Q: The target is the insertion element IS150 protein InsJ from Escherichia coli: MSKPKYPFEKRLEVVNHYFTTDDGYRIISARFGVPRTQVRTWVALYEKHGEKGLIPKPKGVSADPELRIKVVKAVIEQHMSLNQAAAHFMLAGSGSVARWLKVYEERGEAGLRALKIGTKRNIAISVDPEKAASALELSKDRRIEDLERQVRFLETRLMYLKKLKALAHPTKK

The starting minibinder is: SLIEAAEDQLDGVPIDEVDMSFEDDKLKIYIELDDNEANIIIEADEKTGKIKKANIHLVSDENLEDEAIEILSKFIISYNSQ

A: All structures and binding changes here are computed predictions, not laboratory measurements.

Q: Does p.Pro14Phe/p.Glu62Asp/p.Ile77Leu in the binder damage binding?

A: It does; predicted binding suffers greatly. In the starting binder, loop residues Pro14 and Glu62 respectively rest against target Ala92 and Gly93 and form a salt bridge with target Arg99, while helical Ile77 meets target Ala132 and Ala133. The mutant cannot be placed reliably, so no single mutation can be blamed. The starting design remains the current lead.

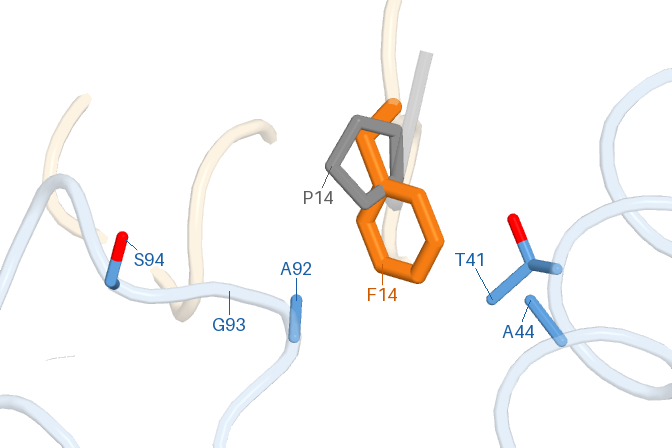
Binder p.Pro14Phe, old side chain gray and new orange, with target Ala92 and Gly93 in blue. In every panel, a dashed line is a polar contact in that particular model; the text follows the consensus of the predictions, so the two can differ.

Q: Is p.Asp16Gly/p.Asn55Glu predicted to strengthen or weaken binding?

A: Probably to weaken it, so it is not kept. Glycine in the first strand gives up Asp16's salt bridge to target Lys57. In the fourth strand, Glu55 lies against target Ser126 without the asparagine's hydrogen bond. Either polar loss could matter.

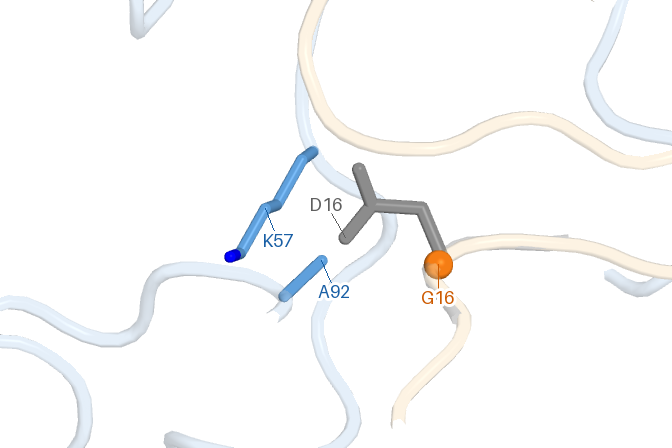
Binder p.Asp16Gly with target Lys57 and Ala92.

Q: Should p.Pro14Gly/p.Asn55Asp/p.Asp66Glu be avoided?

A: Not necessarily; it is predicted to be neutral, and the current lead stays. Gly14 trades proline's packing for a backbone hydrogen bond with target Gly93. Asp55 still bonds to target Ser126, and Glu66, in the second helix, still pairs with target Arg142, though its bond to target Ser139 goes. Largely conserved chemistry may explain the tolerance.

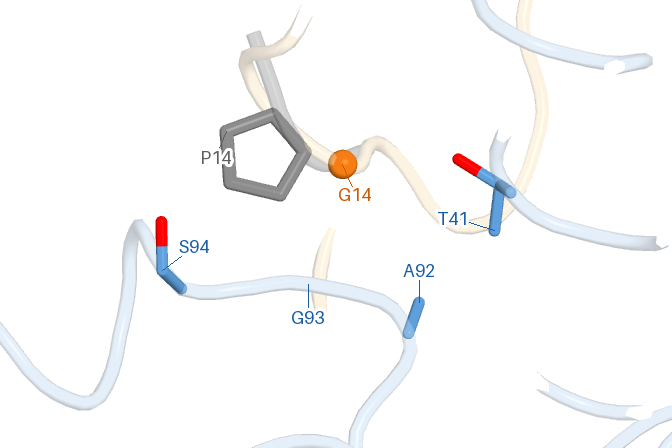
Binder p.Pro14Gly with target Ala92 and Gly93.

Q: True or false: relative to the current lead, p.Pro14Glu/p.Val18Met/p.Glu32Tyr/p.Ile56Met would favor binding.

A: False; it is predicted to disfavor binding and is dropped. Besides changing the Pro14 loop, it alters three binder strands: Val18 sits against target Pro35 and Gln38, Glu32 grazes target Lys59, and Ile56 lies against target Ile125. No dependable arrangement emerges for the mutant, leaving the cause open.

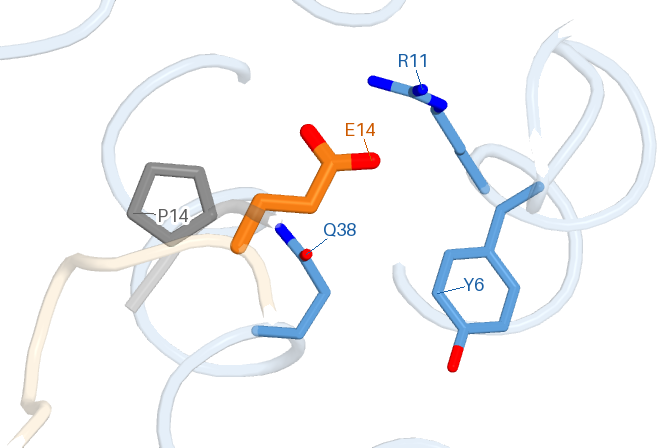
Binder p.Pro14Glu with target Tyr6, Arg11 and Gln38, the old binder overlaid on the new pose.

Q: Should p.Glu32Tyr/p.Ser73Ala be considered a gain-of-binding mutant?

A: No, predicted binding falls sharply, and neither mutation is kept. Tyrosine removes a negative charge near target Lys59, and alanine removes a hydroxyl where the second helix meets target Ala132 and Leu136. The modelled complex is too uncertain to show which matters.

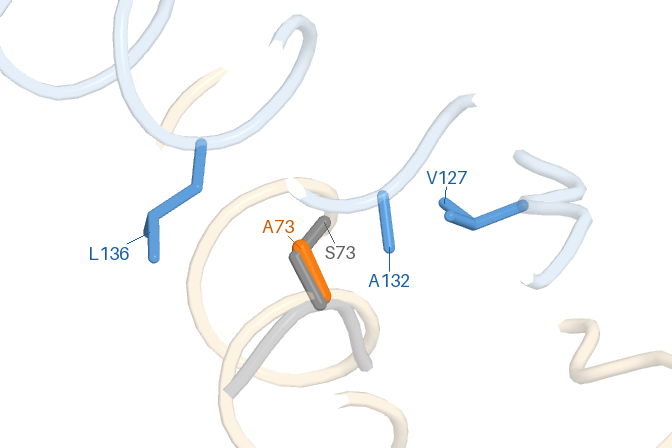
Binder p.Ser73Ala with target Ala132 and Leu136, the old binder overlaid on the new pose.

Q: Does p.Ile15Asn/p.Asn63Pro damage binding?

A: It doesn't; predicted binding improves greatly, making this the current lead. Loop residue Ile15 only leans on target Thr37, whereas asparagine's amide hydrogen-bonds to target Gln38 and Thr41, plausibly suiting this polar helix surface. Binder Leu33 and Asp34 also gain contacts around target Ala92. Binder position 63 just brushes target Arg121 either way, though proline may stiffen its loop. The two contributions cannot be separated.

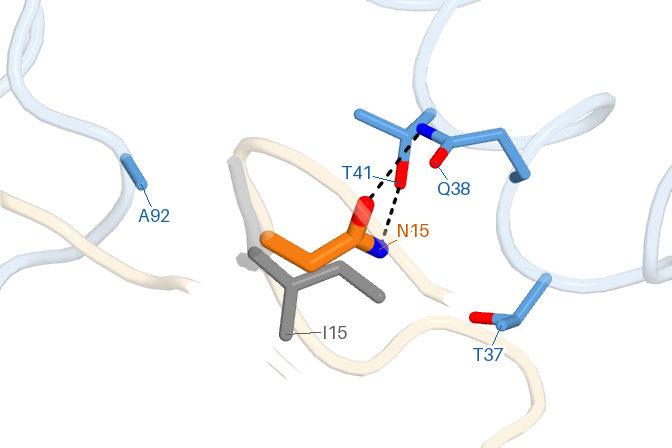
Binder p.Ile15Asn with target Thr37, Gln38 and Thr41.

Q: Is p.Pro14Phe/p.Ile56Met expected to strengthen or weaken binding?

A: It is expected to weaken it considerably, so the current lead stands. Phe14 reaches target Ala44, but neighboring binder Asn15 loses its hydrogen bonds to target Gln38 and Thr41. Met56 keeps the backbone pairing with target Ile125 but loses the branched isoleucine's packing. Both losses may contribute.

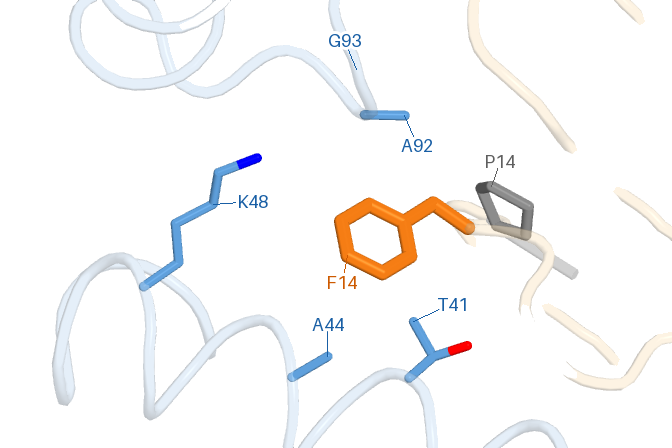
Binder p.Pro14Phe with target Thr41, Ala44 and Ala92.

Q: Should p.Val13Gln/p.Glu62Leu be avoided?

A: Not necessarily; predicted binding is about the same, though it is not carried forward. Either residue at binder loop position 13 only skims target Thr37 and Thr41. Leu62 gives up salt bridges to target Arg68 and Arg99 but settles against target Arg99 and Trp100, so nonpolar contact may offset the lost charge pairing.

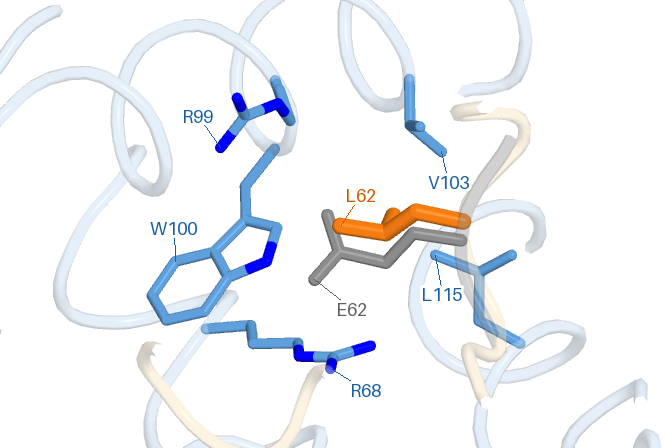
Binder p.Glu62Leu with target Arg68, Arg99 and Trp100.

Q: True or false: p.Glu4Asp/p.Pro14Phe/p.Val18Met/p.Pro63Asn would favor binding over the current lead.

A: True; predicted binding improves, and this becomes the current lead. Met18 stays against target Pro35, its backbone now bonding to target Tyr6, and the restored Asn63 hydrogen-bonds to target Arg121. Neither Asp4, in the first helix, nor Phe14 holds a steady contact, while binder Glu7 and Asp11 change partners. Phe14 and Met18 also appear in weaker mutants, so context seems important.

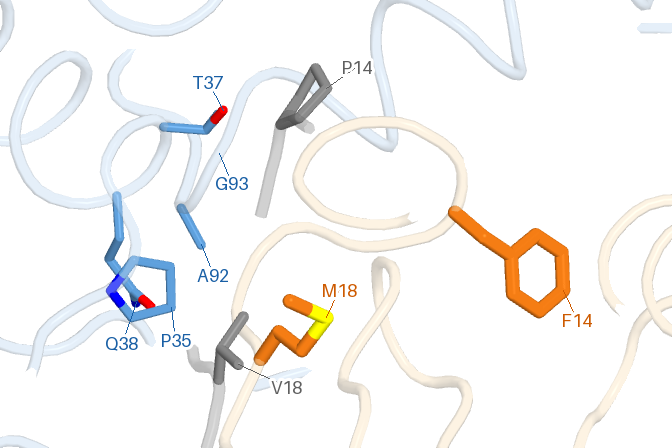
Binder p.Val18Met/p.Pro14Phe with target Pro35, Gln38 and Ala92.

Q: Does p.Val13Tyr/p.Asn15Pro/p.Leu33Ile count as a gain-of-binding mutant?

A: Yes, the predicted gain is slight, and it becomes the current lead. Tyr13's backbone bonds to target Arg40, where valine has no stable partner. Binder position 15 exchanges a backbone bond with target Gly95 for one with target Gln38, and its proline ring meets target Thr37. Ile33, in the second strand, loses leucine's contact with target Gly95. The new bonds use backbone atoms, suggesting a benefit from loop shape.

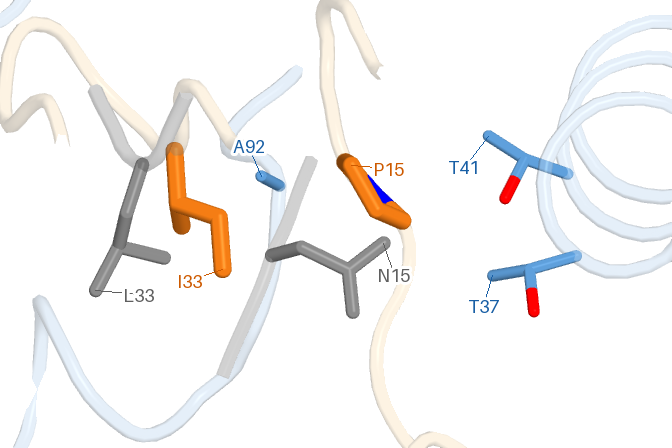
Binder p.Asn15Pro/p.Leu33Ile with target Thr37, Thr41 and Ala92, the old binder overlaid on the new pose.

Q: Does p.Asn63Asp/p.Glu65Tyr/p.Glu70Tyr harm binding?

A: It does; predicted binding suffers badly, and the current lead is unchanged. Asp63 loses the hydrogen bond to target Arg121. In the second helix, Tyr65 covers target Ile123 and Ile125 as glutamate does. Tyr70 still touches the target but forfeits the salt bridge to its Arg143 and the hydrogen bond to its Ser139. An uncharged ring may be a poor substitute there.

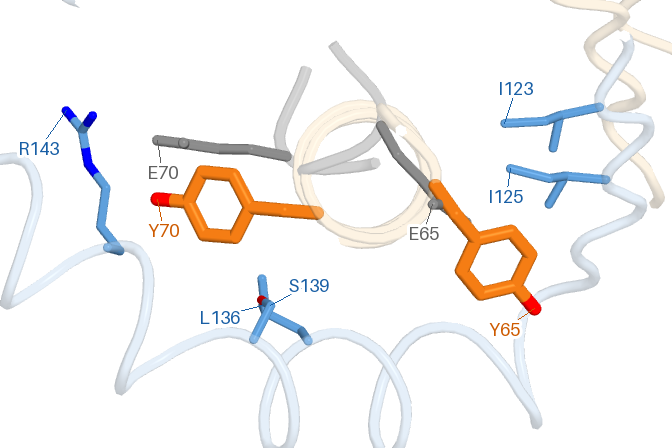
Binder p.Glu70Tyr/p.Glu65Tyr with target Ile123, Ile125, Ser139 and Arg143.

Q: Would p.Asp34Asn/p.Glu46Lys/p.His57Ile strengthen or weaken binding?

A: It is predicted to weaken it and is set aside. Loop residue Asn34 retains most of aspartate's contacts, but its neutral amide reduces the salt bridge with target Lys57 to a hydrogen bond. In the fourth strand, Ile57 cannot make histidine's hydrogen bond to target Asn122. Binder position 46 has no lasting contact either way, making the other two likelier causes.

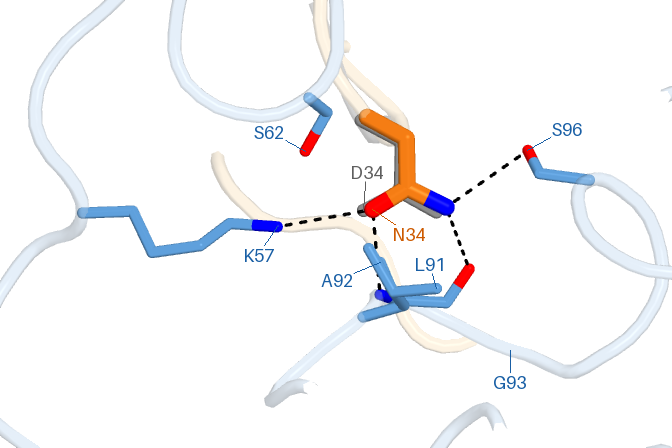
Binder p.Asp34Asn with target Lys57, Ala92 and Ser96.

Q: Should p.Ile56Met/p.Asn63Asp be avoided?

A: Yes, predicted binding drops, so the current lead holds. Met56 here keeps both backbone pairing and packing with target Ile125, while Asp63 touches target Arg121 without hydrogen-bonding. That loss may contribute, as may binder Glu7's lost bonds to target Thr37. The local contacts show no clear penalty for methionine.

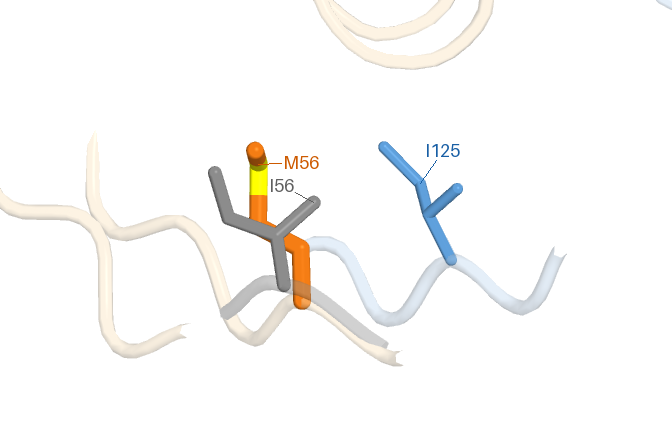
Binder p.Ile56Met with target Ile125.

Q: True or false: p.Pro15Leu/p.Asp34Glu/p.Glu37Tyr/p.Glu62Trp would favor binding.

A: False; it is predicted to disfavor binding strongly and is dropped. Leu15 loses proline's hold on target Thr37 and Gln38. The longer Glu34 pairs with target Arg68 instead of Lys57, and Tyr37, in the third strand, meets target Met1. Trp62 lies against target Arg99 without glutamate's salt bridges, but the neutral Leu62 mutant lacks those too, so their loss seems an insufficient explanation.

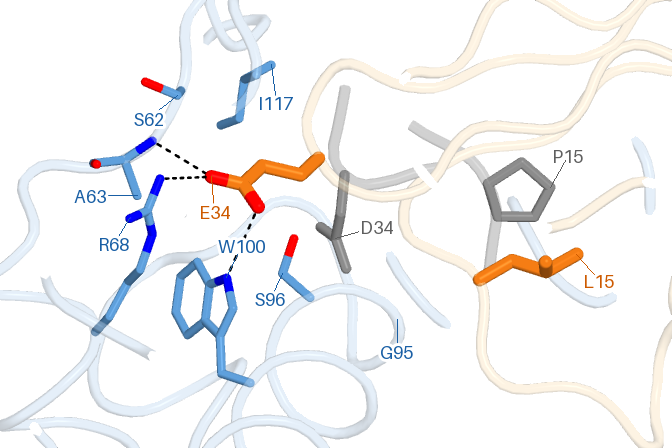
Binder p.Asp34Glu/p.Pro15Leu with target Arg68, Gly95 and Trp100.

Q: Is p.Phe14Tyr/p.Met18Ser a gain-of-binding mutant?

A: No, the predicted loss is large, and it is not kept. In the current lead, Phe14 rests on target Thr41 and Ala44, and Met18 on target Pro35 and Thr37. The mutant binder shifts, with Tyr14 meeting target Leu45 and Lys57 and Ser18 bonding to target Lys5. Losing methionine's nonpolar bulk, adding a hydroxyl to the ring, or both may unseat this region.

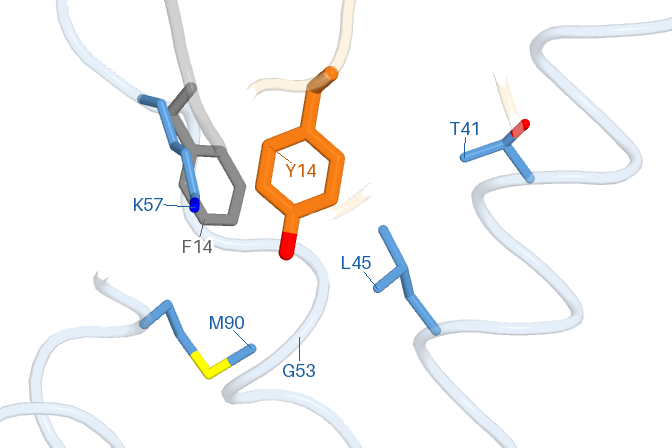
Binder p.Phe14Tyr with target Thr41, Leu45 and Lys57, the old binder overlaid on the new pose.

Q: Which design is best overall?

A: The one carrying p.Glu4Asp/p.Val13Tyr/p.Pro14Phe/p.Ile15Pro/p.Val18Met/p.Leu33Ile, predicted to bind far better than the start: SLIDAAEDQLDGYFPDEMDMSFEDDKLKIYIEIDDNEANIIIEADEKTGKIKKANIHLVSDENLEDEAIEILSKFIISYNSQ

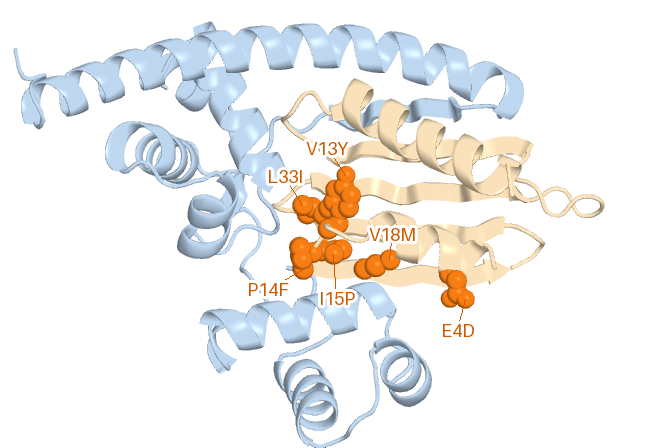
The final complex, target pale blue and binder pale orange, with side chains that differ from the start as orange spheres.

Q: What does this target want from a binder?

A: The predictions favor a binder strand, Ala54 to Ser60, pairing backbone to backbone with target Arg121 to Val127. Beside it, nonpolar binder Ile56, Ile69, Leu72, Ile76 and Ile77 cover that target strand and the following helix. They also favor acids facing the target's basic residues: binder Asp34 at Lys57, Asp66 at Arg142, Glu70 at Arg143, and Asp4 and Asp8 at Arg36. The preferred design keeps hydrogen-bonding side chains at binder positions 55, 57 and 63, a nonpolar one at 18, and a loop at 13 to 15 fitted to the target helix around Thr37 and Gln38.

The predictions disfavor combinations that remove the binder's charge at 34 or 70, shrink 18 to serine, or include Tyr32, Met56 or Asp63. Every mutant changes several residues, so each single-position preference remains an inference.